Minibinder design against an Acetobacteraceae transglycosylase SLT domain-containing protein

Target sequence: MTGTLLAVAEILRLVDACATAYPVVREAPRLEAAYVAQSESGRQRFAVGVNEDRARGLPAESWTFEREVEAVAFVRRKLAEGRKVDAGLMQITGANWTAYGLTLGNLFDPGANICAGARILGEAYQLRRQARCVYNAGPRRPDCTTGYPERIEAVGPAVRAALANEAPAPAAIPAPPAPPAPRRALAAFQRVRPVPRSEIPASIEAPAGELPTRLVKGAE

Starting binder: SDDLSDDEKLKLLKEFLKIFKEFLKNYKETDKINEESGEKLFKIIEKYGKDFVIEFAKFYVTPLQIQIIIYIYELFTDEGKEELEDYLN

Predicted structure:
């Protein structure tokens, strides 16, 4: 397996592993994350999208890197410039990183990035019938005007062909251990002081987001 | 918030989550904001504070559902309601 391109079989293995910890992942079709990764990043680990900043007249950007250190440095620089960033295999927007367990230290780790995207997909399927549009544009958009479902559908044959042609994945890779059961939040709530009024982290205000143009065009 | 007993906080949480569950069911089925349940949720958020409601909701709902709670708060202000009506027409 190359350091930058992730095999479809490996994506599916990571989705399955994520589903043991986060049952919501099963709300989406199993191949959905592979379709999204293909469409969003071309299954490139070190893909970075930078969203358009209309207030400053700055265009969207789409990049892939050969090394993690380069991708992380670029992300850090763009965040310092106040830009909104979509990162990795699943193009997870910065607003969602903390909520889905992502940090600059694991942002490009295939397991962490795929699991974050798989969780978002599962939650989108749980939330709305137009789940692909929720993944692309966030839960606030009532319609599906970007053509994103069609782009996801269009990569399906290529993803399935790639899976069929890959060397057989080790069939015996064990599932990771289940995480501990969560404690009842009521007990934790009763001990927590009210927090100061603050905005919800940027991860809650998912961008209206069009796909990064360079990456989408290059994914096929 | 600080003025609520633990029993009052529990009752508030149960009420909010019950209404929110019905809101989410309708949202999934119709792809539309139900104004009645949305207004009920907004009144709870407004009365007790957005940060307070979201802090306890984190233990019961997904991060994407938290984004919906924020959206309800934004839509059901006077300004947001005008935008919602225009958007739905």
């Amino acid at each position: 397996m190359t350091g930058t391109l992730l095999a479809v079989a490996e994506i599916l293995r990571l989705v399955d592993a994520c589903a043991t910890a986060y049952p919501v992942v099963r709300e989406a079709p199993r191949l959905e994350a592979a379709y999204v990764a293909q469409s969003e990043s071309g299954r490139q680990r070190f893909a970075v999208g930078v969203n358009e900043d209309r207030a400053r007249g700055l265009p969207a950007e789409s990049w892939t890197f050969e090394r993690e250190v380069e991708a992380v440095a670029f992300v850090r620089r763009k965040l310092a410039e106040g830009r909104k960033v979509d990162a990795g295999l699943m193009q997870i927007t910065g607003a969602n990183w903390t909520a889905y367990g992502l940090t600059l230290g694991n942002l490009f780790d295939p397991g962490a990035n795929i699991c974050a995207g798989a969780r978002i997909l599962g939650e989108a399927y749980q939330l709305r019938r137009q789940a692909r549009c929720v993944y692309n544009a966030g839960p606030r958009r009532p319609d599906c005007t970007t053509g994103y479902p069609e782009r996801i559908e269009a990569v399906g044959p290529a993803v399935r062909a790639a899976l069929a042609n890959e060397a057989p994945a080790p069939a015996a890779i064990p599932a990771p251990p289940a995480p501990p059961a969560p404690r009842r939040a009521l007990a934790a709530f009763q001990r927590v002081r009210p927090v100061p009024r603050s905005e919800i982290p940027a991860s809650i205000e998912a961008p209206a987001g069009e796909l990064p143009t360079r990456l989408v065009k290059g994914a096929e | 918030s600080d003025d609520l007993s633990d029993d009052e906080k529990l009752k508030l949480l149960k009420e909010f989550l019950k209404i929110f569950k019905e809101f989410l069911k309708n949202y999934k089925e119709t792809d539309k904001i139900n104004e009645e349940s949305g207004e009920k949720l907004f009144k709870i958020i407004e009365k007790y504070g957005k940060d307070f409601v979201i802090e306890f909701a984190k233990f019961y709902v997904t991060p994407l559902q938290i984004q919906i709670i924020i959206y309800i708060y934004e839509l059901f202000t006077d300004e947001g309601k005008e935008e919602l009506e225009d958007y739905l027409n």

All structures and binding changes described here are computed predictions, not laboratory measurements.

1. K28L replaces a lysine in the binder's helix 1 that rests against target Q126, L127 and R128. The substitution is predicted to be severely damaging, and the starting design remains the current lead. No reliable complex emerges, which suggests that a shorter, purely hydrophobic side chain cannot stand in for lysine at this partly polar patch.

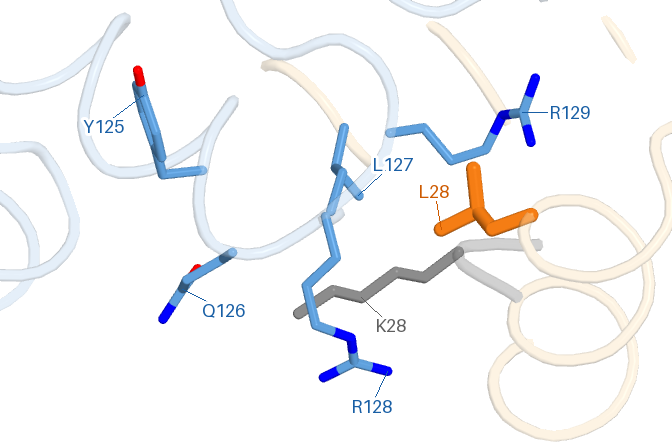
K28L near target Q126, L127 and R128, with the old side chain gray, the new one orange and target residues blue. Here and below, any dashes link polar atoms that lie close in one sampled model; the discussion ignores those that don't recur across predictions.

2. Y71W changes a helix 4 tyrosine that lies against target R140 and hydrogen-bonds to its backbone. The variant is predicted to bind better and becomes the current lead. The binder shifts, and W71 keeps the packing without the hydrogen bond, while binder L64 loses target L127 and V134. The broader ring probably offers the arginine a better surface.

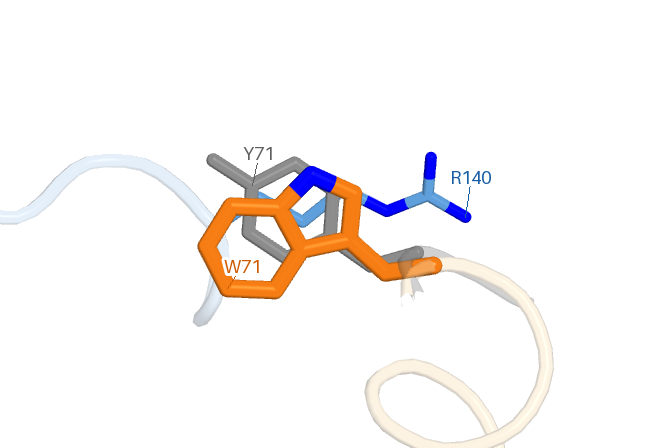
Y71W beside target R140.

3. W71L puts leucine in place of that tryptophan against target R140. This is predicted to impair binding, so W71 stays. L71 still touches R140 and the shifted binder gains contacts elsewhere, but a small aliphatic group likely suits arginine less well than an aromatic face.

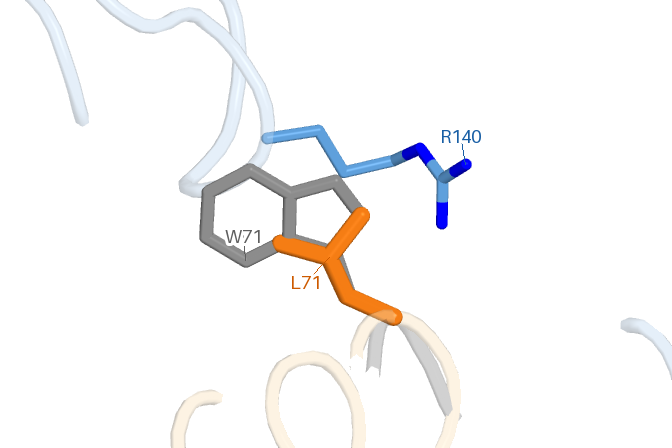
W71L beside target R140.

4. T62V alters the loop threonine just before helix 4, which contacts target E123. The predicted damage is large, and T62 is retained. The binder has no dependable placement. Valine is similar in size, so the hydroxyl may matter, either beside the acidic glutamate or in capping the helix.

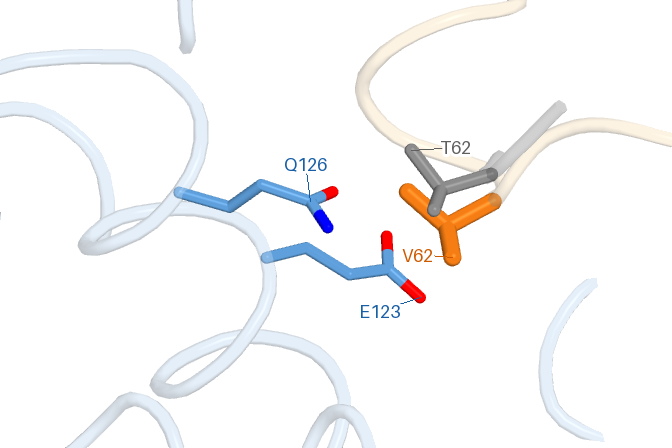
T62V near target E123 and Q126.

5. D6Y/D31K replaces D6, in helix 1 against target Q190, and D31, a loop residue salt-bridged to target R128. The pair is predicted to bind far worse and is dropped. No credible pose is found. Placing lysine beside arginine could cause repulsion, although the two substitutions cannot be separated here.

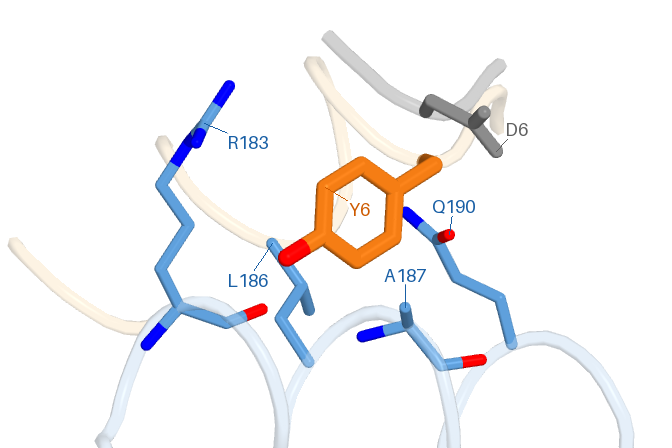
D6Y near target L186, A187 and Q190.

6. F59I/E74Q changes F59, in helix 3 against target A185, and E74, in helix 4 and salt-bridged to target R140. Together they are predicted to impair binding severely, and neither is kept. In the altered pose, I59 meets target V216 and Q74 only grazes R140. Losing the charge pair is a plausible cause, but the missing aromatic ring may also contribute.

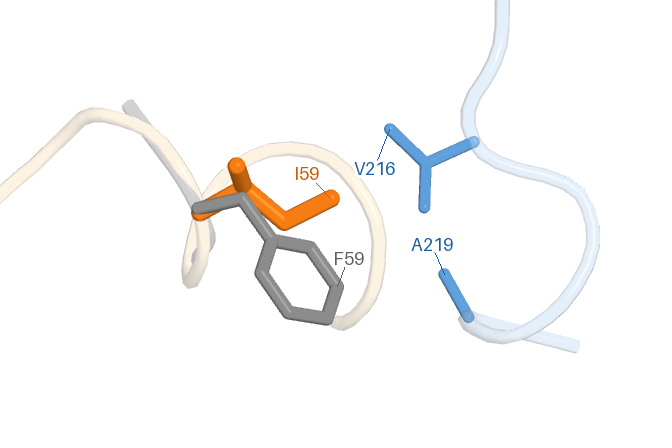
F59I near target V216 and A219.

7. K50N affects a helix 3 lysine with no consistent target contact. It is predicted to be highly damaging, leaving the current lead unchanged. The complex cannot be placed with confidence, and the contacts do not explain why.

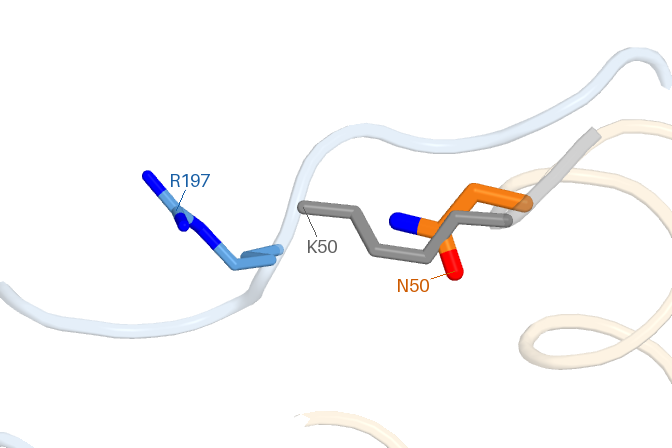
K50N near target R197.

8. K28N shortens the lysine that now contacts target L127 and R128. The variant is predicted to bind worse, so K28 stays. The binder shifts, and N28 keeps L127, loses R128 and makes a backbone hydrogen bond to target R129. Polarity alone seems insufficient without lysine's reach or charge.

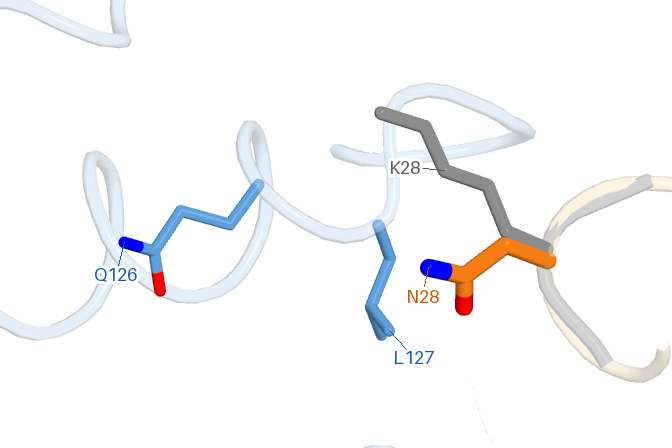
K28N near target Q126 and L127.

9. D51E/P63D changes D51, which brushes target R197 from helix 3, and P63, which sits on target A99 and Y100 at the start of helix 4. Predicted binding is much worse, and the pair is discarded. No reliable pose results. Replacing a rigid, nonpolar ring with a charge looks like the harsher change, but neither substitution is tested alone.

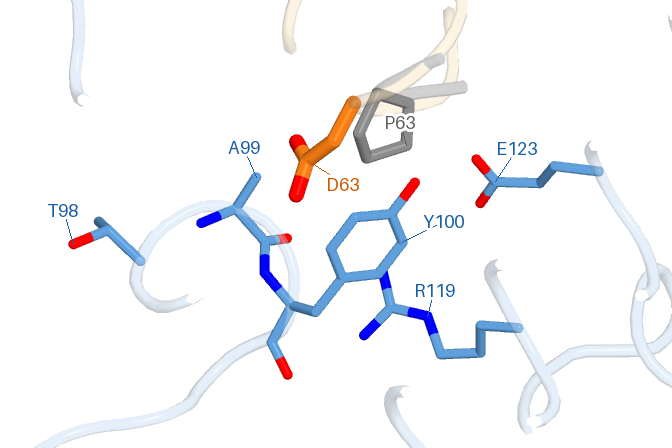
P63D near target A99, Y100 and E123.

10. K50D/E74S replaces K50, which lacks a stable target contact, and E74, the salt-bridge partner of target R140. The combination is predicted to be severely damaging and is not carried forward. Its placement is uncertain. Serine cannot supply the charge pair, but since K50N is so damaging alone, position 50 could account for the result.

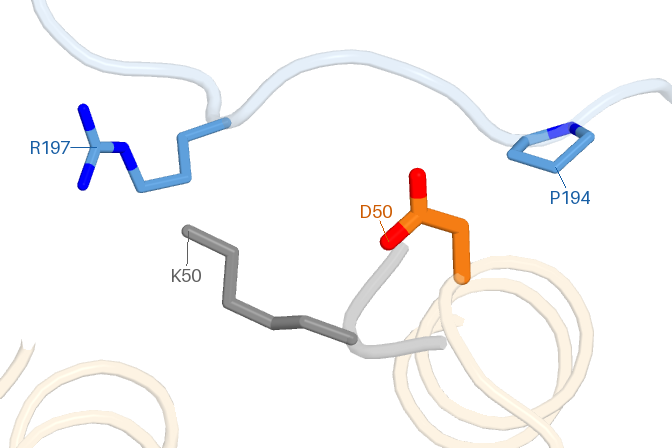
K50D near target P194 and R197.

11. K25E/I68M reverses the charge of K25, a helix 1 residue without consistent target contact, and replaces I68, in helix 4 against target L127 and P139. This is predicted to impair binding, and the current lead stands. M68 keeps both contacts in a shifted pose, while E25 remains unengaged. Methionine may fit less snugly, or the charge reversal may act indirectly.

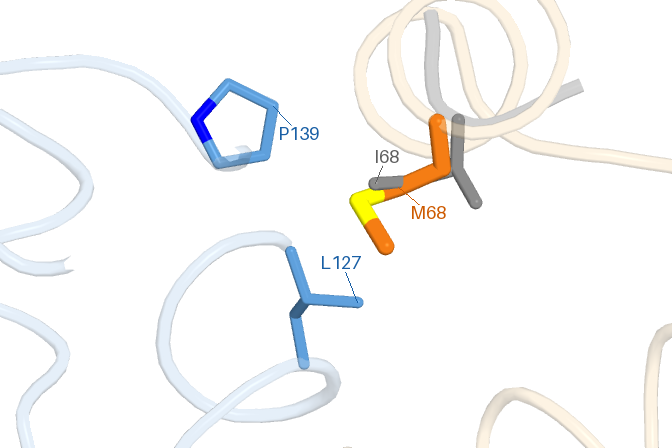
I68M near target L127 and P139.

12. Y27F removes the hydroxyl from a helix 1 tyrosine that contacts target L127 and R128 and hydrogen-bonds to the backbone of target P139. The substitution is predicted to be advantageous and joins W71 in the current lead. F27 rests on R128, and as the binder resettles, its D31 gains a hydrogen bond to target Q130 and its E83 a salt bridge to target R141. Giving up the hydroxyl may permit this better seating.

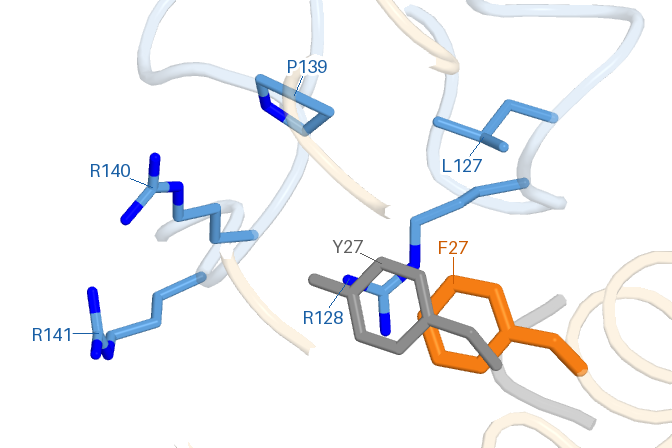
Y27F near target L127, R128 and P139.

13. D31G removes the loop side chain that pairs with target R128 and hydrogen-bonds to target Q130. The variant is predicted to bind far worse, so D31 is kept. G31 has only marginal contact with R128, and binder K28 loses a hydrogen bond to the backbone of target Y125. The aspartate probably anchors this loop, which glycine may also loosen.

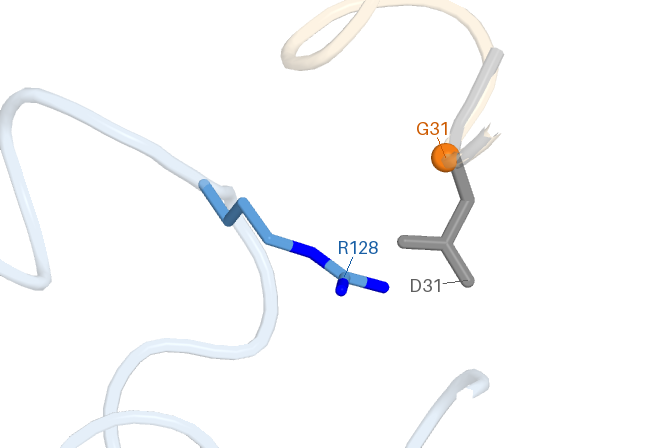
D31G beside target R128.

14. I70V trims a helix 4 residue that only skims target R140. It is predicted to be tolerated, with essentially no change, and the current lead keeps I70. Although the pose moves, V70 remains just as peripheral, so the lost methyl group likely contributes little.

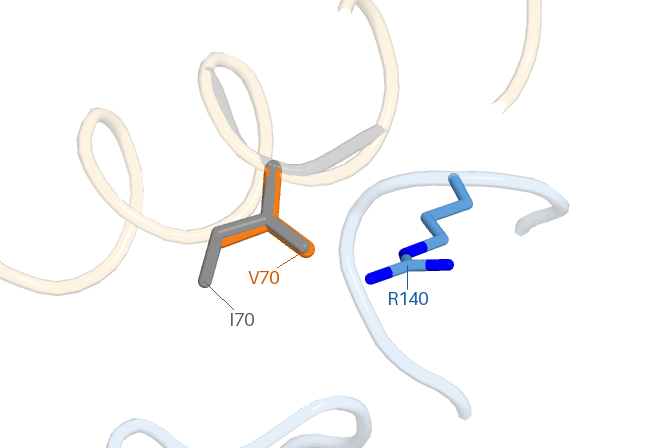
I70V near target R140.

15. L10E/L64M changes L10, in helix 1 and now without steady target contact, and L64, in helix 4 against target E123, A124 and P139. The pair is predicted to improve binding, and both enter the current lead. M64 keeps those contacts and a backbone hydrogen bond to E123, and also reaches target I120, L127 and V134. Binder F27 regains L127 in the adjusted pose. Flexible methionine plausibly fills this hydrophobic pocket better, though a contribution from E10, still unengaged, cannot be excluded.

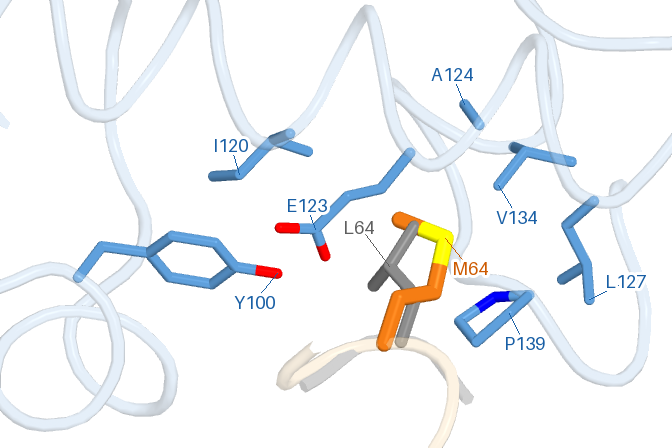
L64M among target I120, E123, A124, L127, V134 and P139.

16. K28F/E83D replaces K28, which contacts target Q126 and L127 and hydrogen-bonds to the backbone of target Y125, and E83, in helix 5 and salt-bridged to target R141. The result is predicted to be strongly damaging, and both are dropped. F28 retains only L127, while D83 scarcely reaches R141. Phenylalanine has no side-chain hydrogen-bond donor and aspartate may be too short, so either could be responsible.

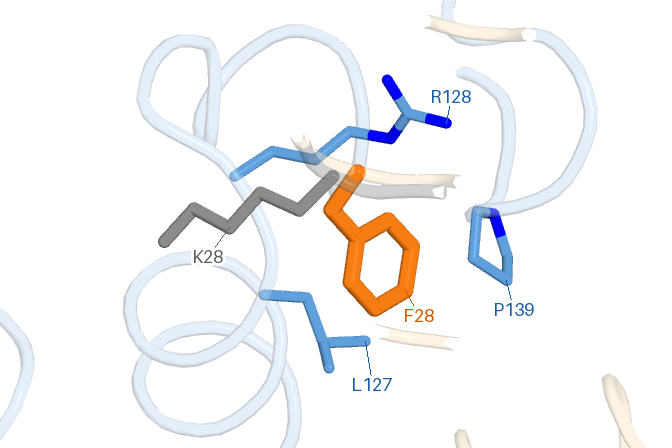
K28F near target L127, R128 and P139.

17. I68L swaps the helix 4 isoleucine against target L127 for its isomer. It is predicted to bind worse, so I68 stays. L68 still meets L127 in a shifted pose. The contacts give no clear explanation, though isoleucine's branching may fit best, consistent with trial 11.

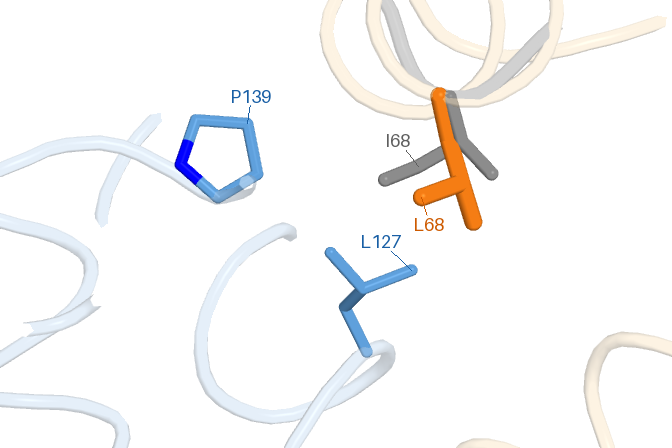
I68L near target L127 and P139.

The best design is the one from trial 15, carrying L10E/Y27F/L64M/Y71W. It has a confidently modelled interface and is predicted to bind far better than the starting binder.

Final binder: SDDLSDDEKEKLLKEFLKIFKEFLKNFKETDKINEESGEKLFKIIEKYGKDFVIEFAKFYVTPMQIQIIIWIYELFTDEGKEELEDYLN

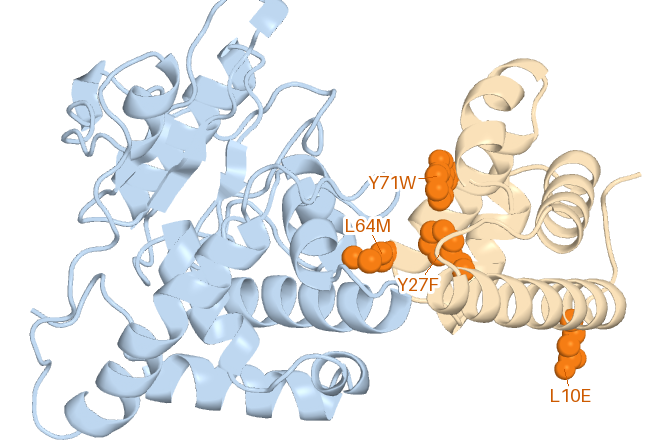
The final complex, with the target pale blue, the binder pale orange and the side chains that differ from the start as orange spheres.

Against this target, the predictions favor a hydrophobic center surrounded by partners for its arginines. At the center, binder M64 reaches target I120, A124, L127, V134 and P139, with isoleucine preferred at binder position 68 against L127. Binder P63 covers target A99 and Y100, and T62 supplies a small polar side chain beside target E123.

Two of the arginines each meet an aromatic ring and an acid: target R128 takes binder F27 and D31, and target R140 takes binder W71 and E74. Target R141 pairs with binder E83. Evidence for the acids is clearest at D31, since E74 and E83 change only alongside other residues. Binder position 28 favors lysine, long enough to lie along target Q126 and L127 and bond to the Y125 backbone.

The predictions argue against removing or shortening the acids, shrinking W71, replacing K28 or making position 62 nonpolar. Binder K50 is also best left alone despite its lack of steady contact, whereas position 70 tolerates valine.